Nanobody design against antibiotic biosynthesis monooxygenase

Target, from the Terrabacteria group (possibly a single domain): MYIRIVRAQQQPGQGEELARRWQAFWESRMPSLPGFRHAHFGVNREANTAVAISVWDQRPDPALMEPLGQEFRAQVTDISAGEPVLEEYEMLGDF

Starting nanobody, numbered sequentially along the chain: DVQLVESGGGLVQAGGSLGLSCAASGTIFNILIMGWYRQAPGKQREMVATSFKDGVAYYADSAKGRFTISRDNAKNTVYLQMNSLKPEDTAVYYCNYGRRPSPSSYYEYWGQGTQVTVSS

Backbone model:
């Protein structure tokens, strides 16, 4: 299984708006892809940072994830404060 | 069980057009995603166009502006209109769709493919 983490910075006070846009965009997209398990979005209000975490049976197809990610980033440019960072990890433990 | 059957492939001259269709046999519900992939000789299979249940579509860069995906949810049928065809579009085209009847169950279906050959 794989963990995908996207770390983002947003303009001050925009954490809730980013969360609303994240959910509106992804709730119909990620579950449509093979391997999807679940996803979560969190904010650190003091730091104006956010994290999107998703869990997959296998790495999602980059031919779909890359264009989807690019489209979402374009839709949130107005409230973004920097380039997001994608990290991927093989899951070796859970409970 | 469920079988996907592509049709509409063939030989066409560069600059021409083809329409592909794909239908599912049998009873199937809650198809989330329908798409078209292609595989040219000596290459890996690649996504060409994908349609989500809400009608939003995504295209490979090589297909943008020339190809149009559409779907008929009532008939479980997906279409690919290919215009301005190039010799580089020569490939076997496969339809693919996915459904998720429960959070822990995802089913993926592939057609057998239809040959598209574009001559210069």

All structures and binding effects here come from computation, not from experiment.

1. Q: The starting design is the first reference. Its Phe52 (CDR2) packs on target Arg29, Ser32, Leu33 and Leu68, while its Arg100 and Tyr106 (CDR3) hydrogen-bond to the target's backbone. What happens with tyrosine in place of Phe52, glycine in place of Arg100 and arginine in place of Tyr106? A: Computed binding goes down, and the mutant has no reliable placement. Lost backbone bonds may contribute, but the substitutions cannot be judged separately.

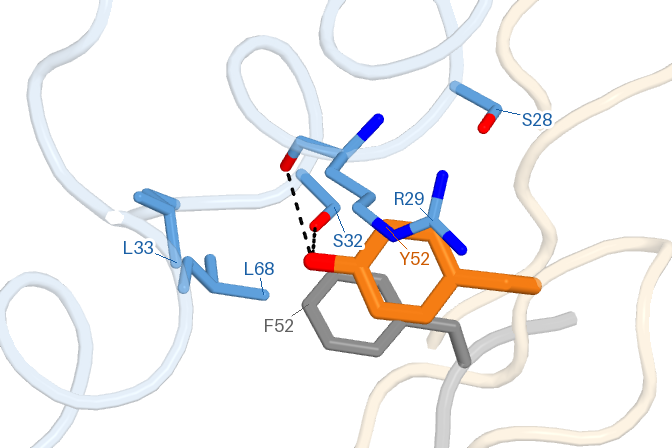
Tyrosine in place of Phe52 near target Arg29, Ser32, Leu33 and Leu68, with the old side chain gray, the new one orange and target residues blue. Each close-up shows one of several predicted models, with close polar atoms joined by dashes; the discussion ignores those that don't recur across predictions.

2. Q: Binder Thr50 (CDR2) rests against target Leu64. What does leucine in place of Thr50 do? A: Predicted binding is weaker, with no dependable docked position. Leucine suits a hydrophobic neighbour chemically, but may be too bulky here.

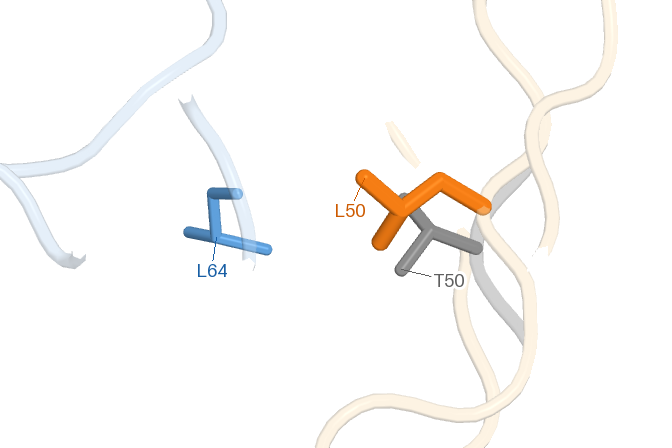
Leucine in place of Thr50, beside target Leu64.

3. Q: Binder Asp54 (CDR2) forms a salt bridge with target Arg29. How does leucine in place of Asp54 fare? A: The mutant is less likely to bind, by the model, and its placement is uncertain. Leucine cannot pair with arginine's positive charge, which probably explains the drop.

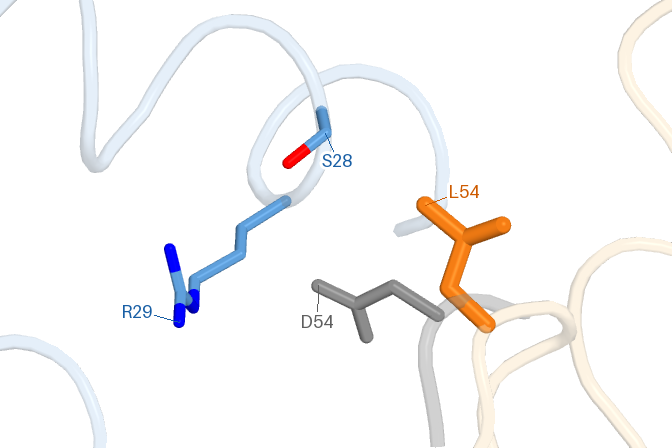
Leucine in place of Asp54, near target Ser28 and Arg29.

4. Q: Binder Phe29 (CDR1) makes no lasting target contact. Does serine in place of Phe29 matter? A: Computed binding goes up, and this mutant becomes the reference. Ser29 also stays off the target, but binder Ile33 now packs on target Ser32, perhaps because the loop settles differently.

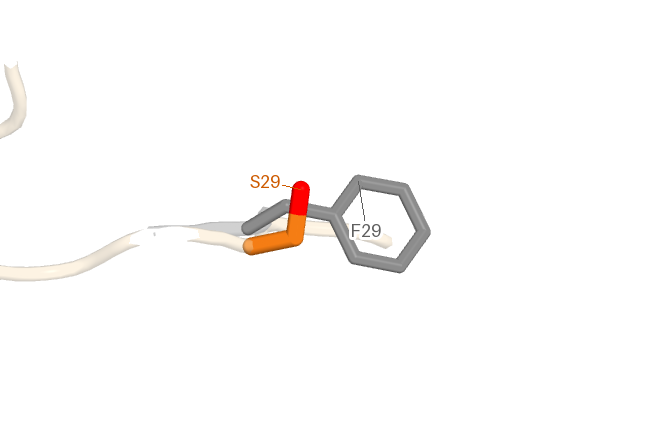
Serine in place of Phe29, with no target residue close enough to draw.

5. Q: In CDR3, Arg100 hydrogen-bonds to the backbone of target Pro31, Leu33 and Phe36. Tyr106 bonds to that of target Ser32, and Glu108 touches target Pro34. What follows from isoleucine in place of Arg100, phenylalanine in place of Tyr106 and threonine in place of Glu108? A: Predicted binding is much weaker, and no convincing complex emerges. Neither isoleucine nor phenylalanine has a side chain able to make those bonds, a plausible cause, though no substitution is isolated.

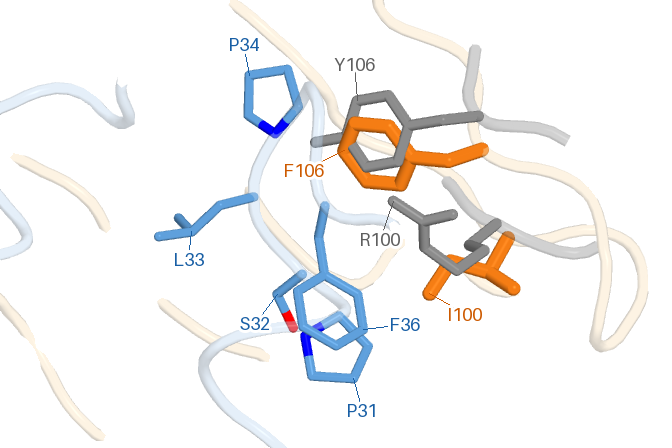
Isoleucine in place of Arg100 and phenylalanine in place of Tyr106, laid onto the earlier pose near target Pro31 to Pro34 and Phe36.

6. Q: Binder Tyr58 (CDR2) lies against target Pro67 and Leu68 and hydrogen-bonds to Glu71. What about valine in place of Tyr58? A: The mutant is more likely to bind, by the model, and takes over as the reference. Val58 packs on target Leu64, Pro67 and Leu68. The hydrogen bond goes, as does binder Val56's packing on target Arg29, so a compact fit against this hydrophobic helix face seems to count for more.

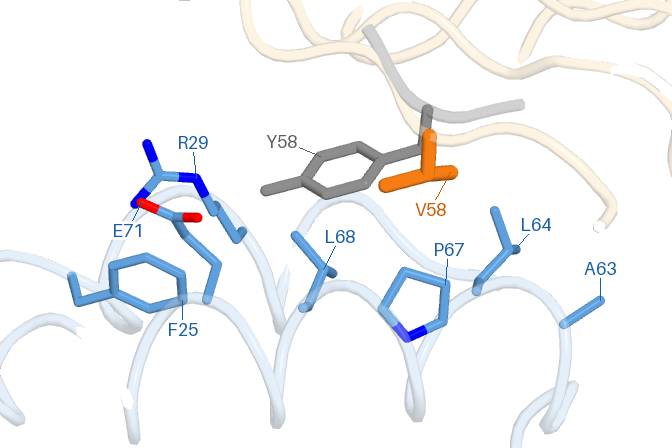
Valine in place of Tyr58, near target Leu64, Pro67, Leu68 and Glu71.

7. Q: Binder Val56 (CDR2) only grazes target Arg29 and Leu68. What changes with leucine in place of Val56? A: Predicted binding is stronger, and leucine joins the reference. It packs on target Arg29 and Glu71, although binder Val58 loses target Leu64. The extra length probably lets it reach the nonpolar stems of those charged residues.

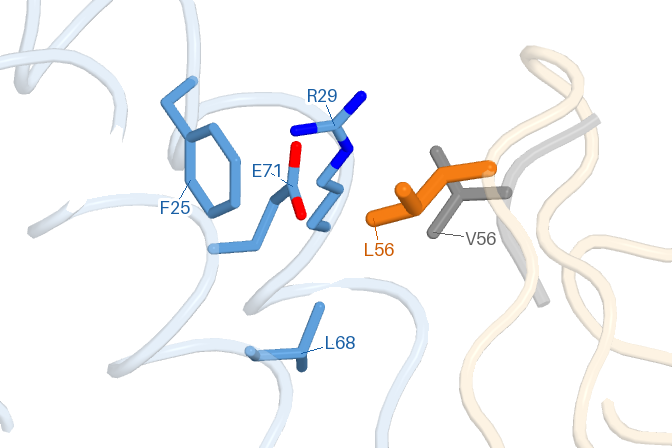
Leucine in place of Val56, near target Arg29, Leu68 and Glu71.

8. Q: Binder Leu56 sits against target Arg29 and Glu71. How does methionine in place of Leu56 compare? A: Computed binding stays about level, so leucine remains. Met56 keeps those contacts and adds target Leu68, suggesting that either long hydrophobic side chain fills the space adequately.

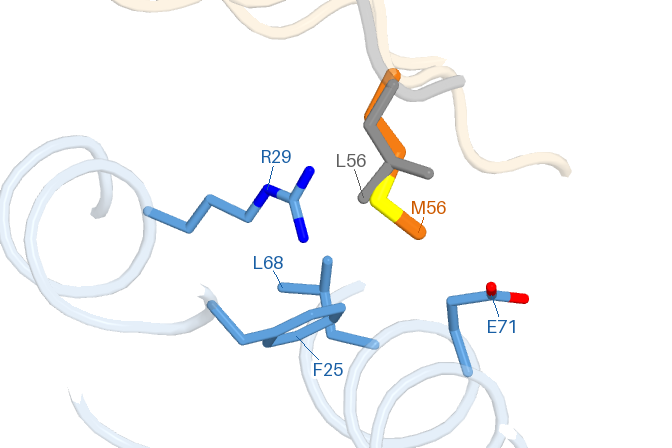
Methionine in place of Leu56, near target Arg29, Leu68 and Glu71.

9. Q: Binder Val58 touches target Pro67 and Leu68. With Leu56 now present, what does tyrosine in place of Val58 do? A: Computed binding goes down sharply. Tyr58 touches the same residues without regaining its hydrogen bond. Binder Met47 loses target Leu64 and binder Leu56 loses target Glu71, so the large ring may be disturbing the packing around it.

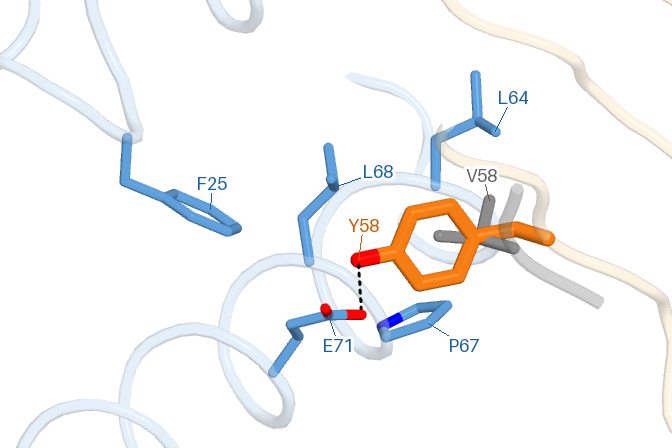
Tyrosine in place of Val58, near target Leu64, Pro67, Leu68 and Glu71.

10. Q: Binder Ser105 (CDR3) has no steady target partner. What is the effect of arginine in place of Ser105? A: Predicted binding is essentially unchanged, and serine stays. Arginine finds no partner either, so its charge apparently has little to act on.

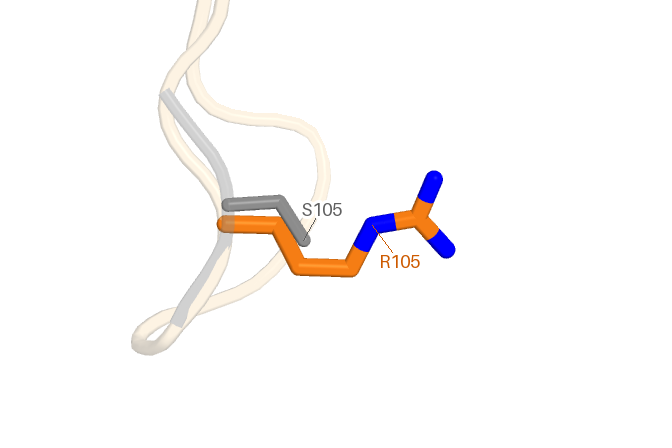
Arginine in place of Ser105, with no target residue within drawing range.

11. Q: Binder Phe52 nestles among target Arg29, Ser32, Leu33 and Leu68. What does tyrosine in place of Phe52 do alone? A: By the model, the mutant is far less likely to bind. The ring loses target Arg29 but keeps the rest. Binder Met47, Val58 and Glu108 lose target Leu64, Leu68 and Pro34, respectively. This site seems closely fitted to phenylalanine, and an added hydroxyl may shift the whole nanobody.

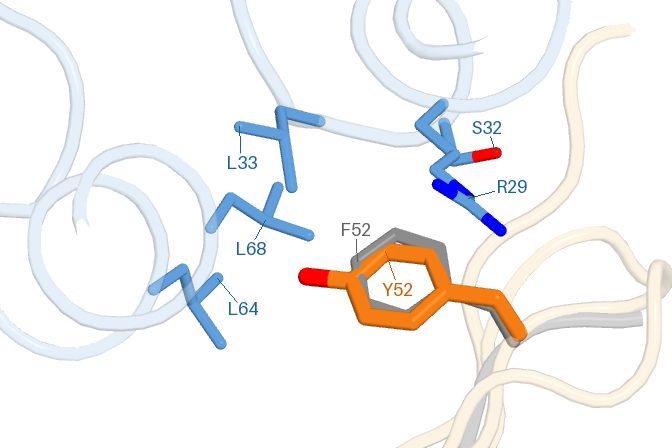
Tyrosine in place of Phe52, among target Arg29, Ser32, Leu33, Leu64 and Leu68.

12. Q: Binder Leu32 and Ile33 (CDR1) both touch target Ser32, and binder Val58 touches target Pro67 and Leu68. What comes of proline in place of Leu32, leucine in place of Ile33 and tyrosine in place of Val58? A: Predicted binding is far weaker, with no trustworthy binding position. Tyr58 alone causes a large drop in mutant 9, so the CDR1 substitutions' share is unknown.

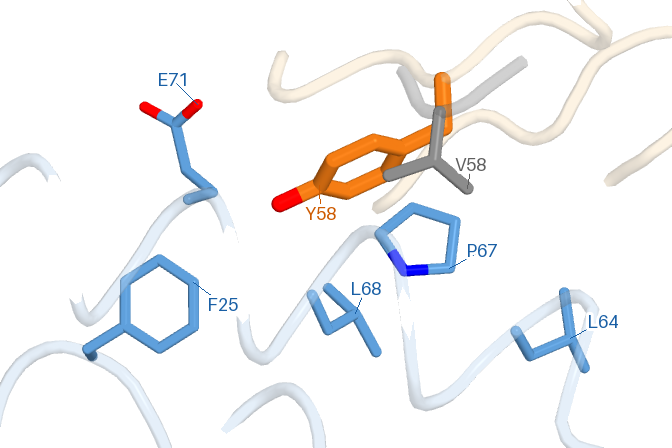
Tyrosine in place of Val58, beside target Leu64, Pro67, Leu68 and Glu71.

13. Q: Binder Ser104 (CDR3) does not consistently touch the target. Does arginine in place of Ser104 make a difference? A: The mutant is about as likely to bind, by the model, and the reference stands. Arg104 gains no steady contact, suggesting that this stretch of the loop lies outside the interface.

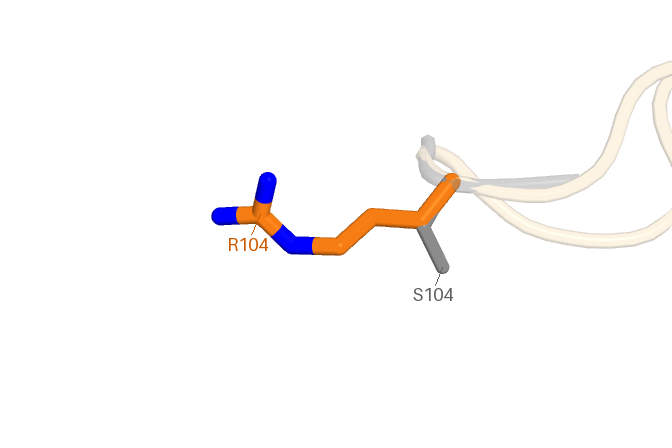
Arginine in place of Ser104, with no target residue near enough to show.

14. Q: Binder Phe52 contacts target Arg29, Ser32, Leu33 and Leu68. How does valine in place of Phe52 fare? A: Computed binding goes down steeply, and the nanobody cannot be placed with confidence. Valine is probably too short to span the site. With mutant 11, this suggests a need for both the ring's size and its nonpolar edge.

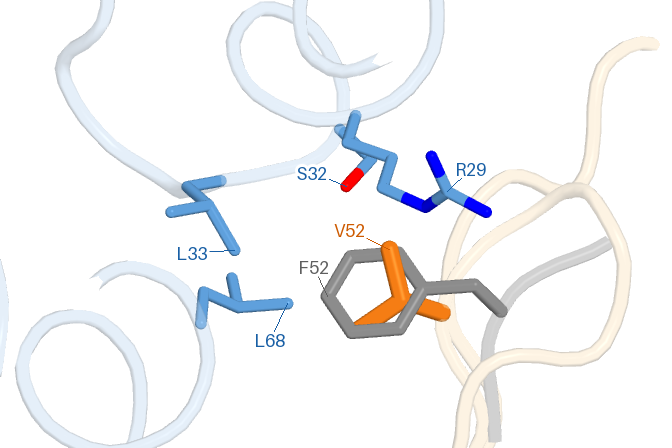
Valine in place of Phe52, among target Arg29, Ser32, Leu33 and Leu68.

15. Q: Binder Leu56 packs against target Arg29 and Glu71. What happens with asparagine in place of Leu56? A: Predicted binding is weaker. Asn56 still touches target Arg29 and now hydrogen-bonds to Glu71. That bond, which competes with water, apparently repays less than the packing of leucine or methionine.

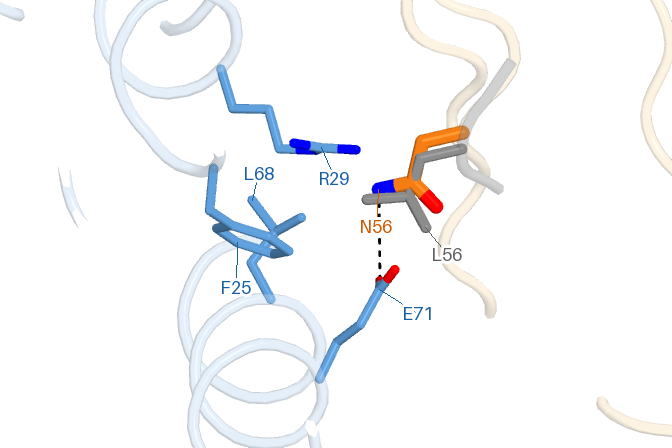
Asparagine in place of Leu56, near target Arg29, Leu68 and Glu71.

16. Q: Binder Tyr106 hydrogen-bonds to the backbone of target Ser32 and lies on Ser32, Leu33 and Pro34. What does valine in place of Tyr106 do? A: The mutant is much less likely to bind, by the model, and has no well-defined position. Valine lacks both ring and hydroxyl, and either loss could be responsible.

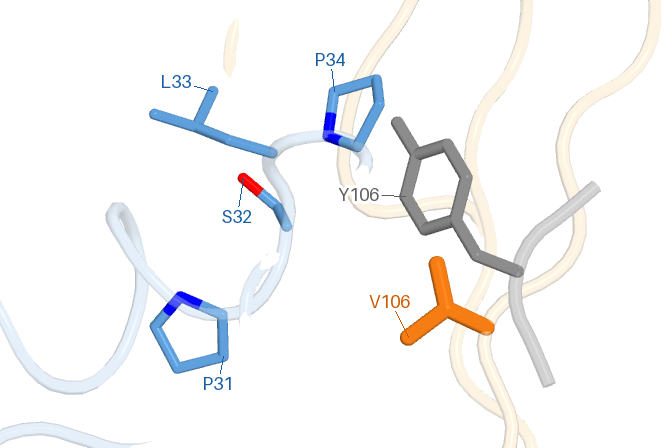
Valine in place of Tyr106, near target Pro31, Ser32, Leu33 and Pro34.

17. Q: Binder Leu32 touches target Ser32, while binder Pro101 and Tyr107 (CDR3) make no steady contact. What results from asparagine in place of Leu32, asparagine in place of Pro101 and aspartate in place of Tyr107? A: Computed binding goes up, and all three enter the reference. Asn32 still touches target Ser32, Asn101 and Asp107 remain off the target, and binder Ile33 gains target Leu33. The loops may sit more favorably, but no single substitution can take the credit.

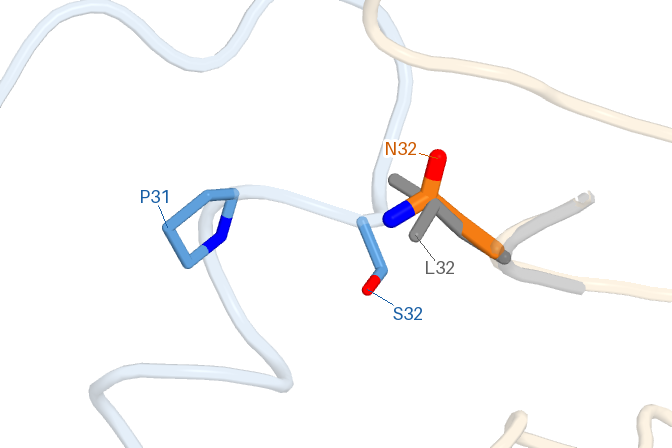
Asparagine in place of Leu32, beside target Pro31 and Ser32.

Mutant 17 is the best design overall, with a confidently modelled interface and much stronger predicted binding than the start. It carries forward Ser29, Asn32, Leu56, Val58, Asn101 and Asp107.

Final nanobody: DVQLVESGGGLVQAGGSLGLSCAASGTISNINIMGWYRQAPGKQREMVATSFKDGLAVYADSAKGRFTISRDNAKNTVYLQMNSLKPEDTAVYYCNYGRRNSPSSYDEYWGQGTQVTVSS

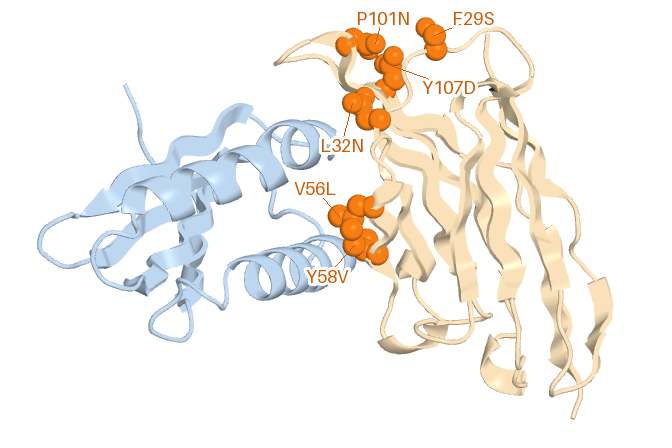
The final complex, with the target pale blue, the binder pale orange and side chains that differ from the start as orange spheres.

What does this target want from a binder? The predictions favor fitted hydrophobic packing against its helices: phenylalanine at binder position 52, between target Arg29, Leu33 and Leu68; leucine or methionine at 56, against target Arg29 and Glu71; and compact valine at 58, on target Pro67 and Leu68. Binder Thr50 and framework Met47 cover target Leu64, while binder Asn32 and Ile33 meet target Ser32.

They also favor keeping the polar anchors. Binder Asp54 pairs with target Arg29, and binder Tyr106 and Arg100 bond to the target's backbone between Pro31 and Phe36, although Arg100 is never changed alone.

The substitutions to avoid, by the model, are leucine at binder position 50 or 54, tyrosine or valine at 52, asparagine at 56, tyrosine at 58 and valine at 106. Arginine at 104 or 105 brings no predicted gain.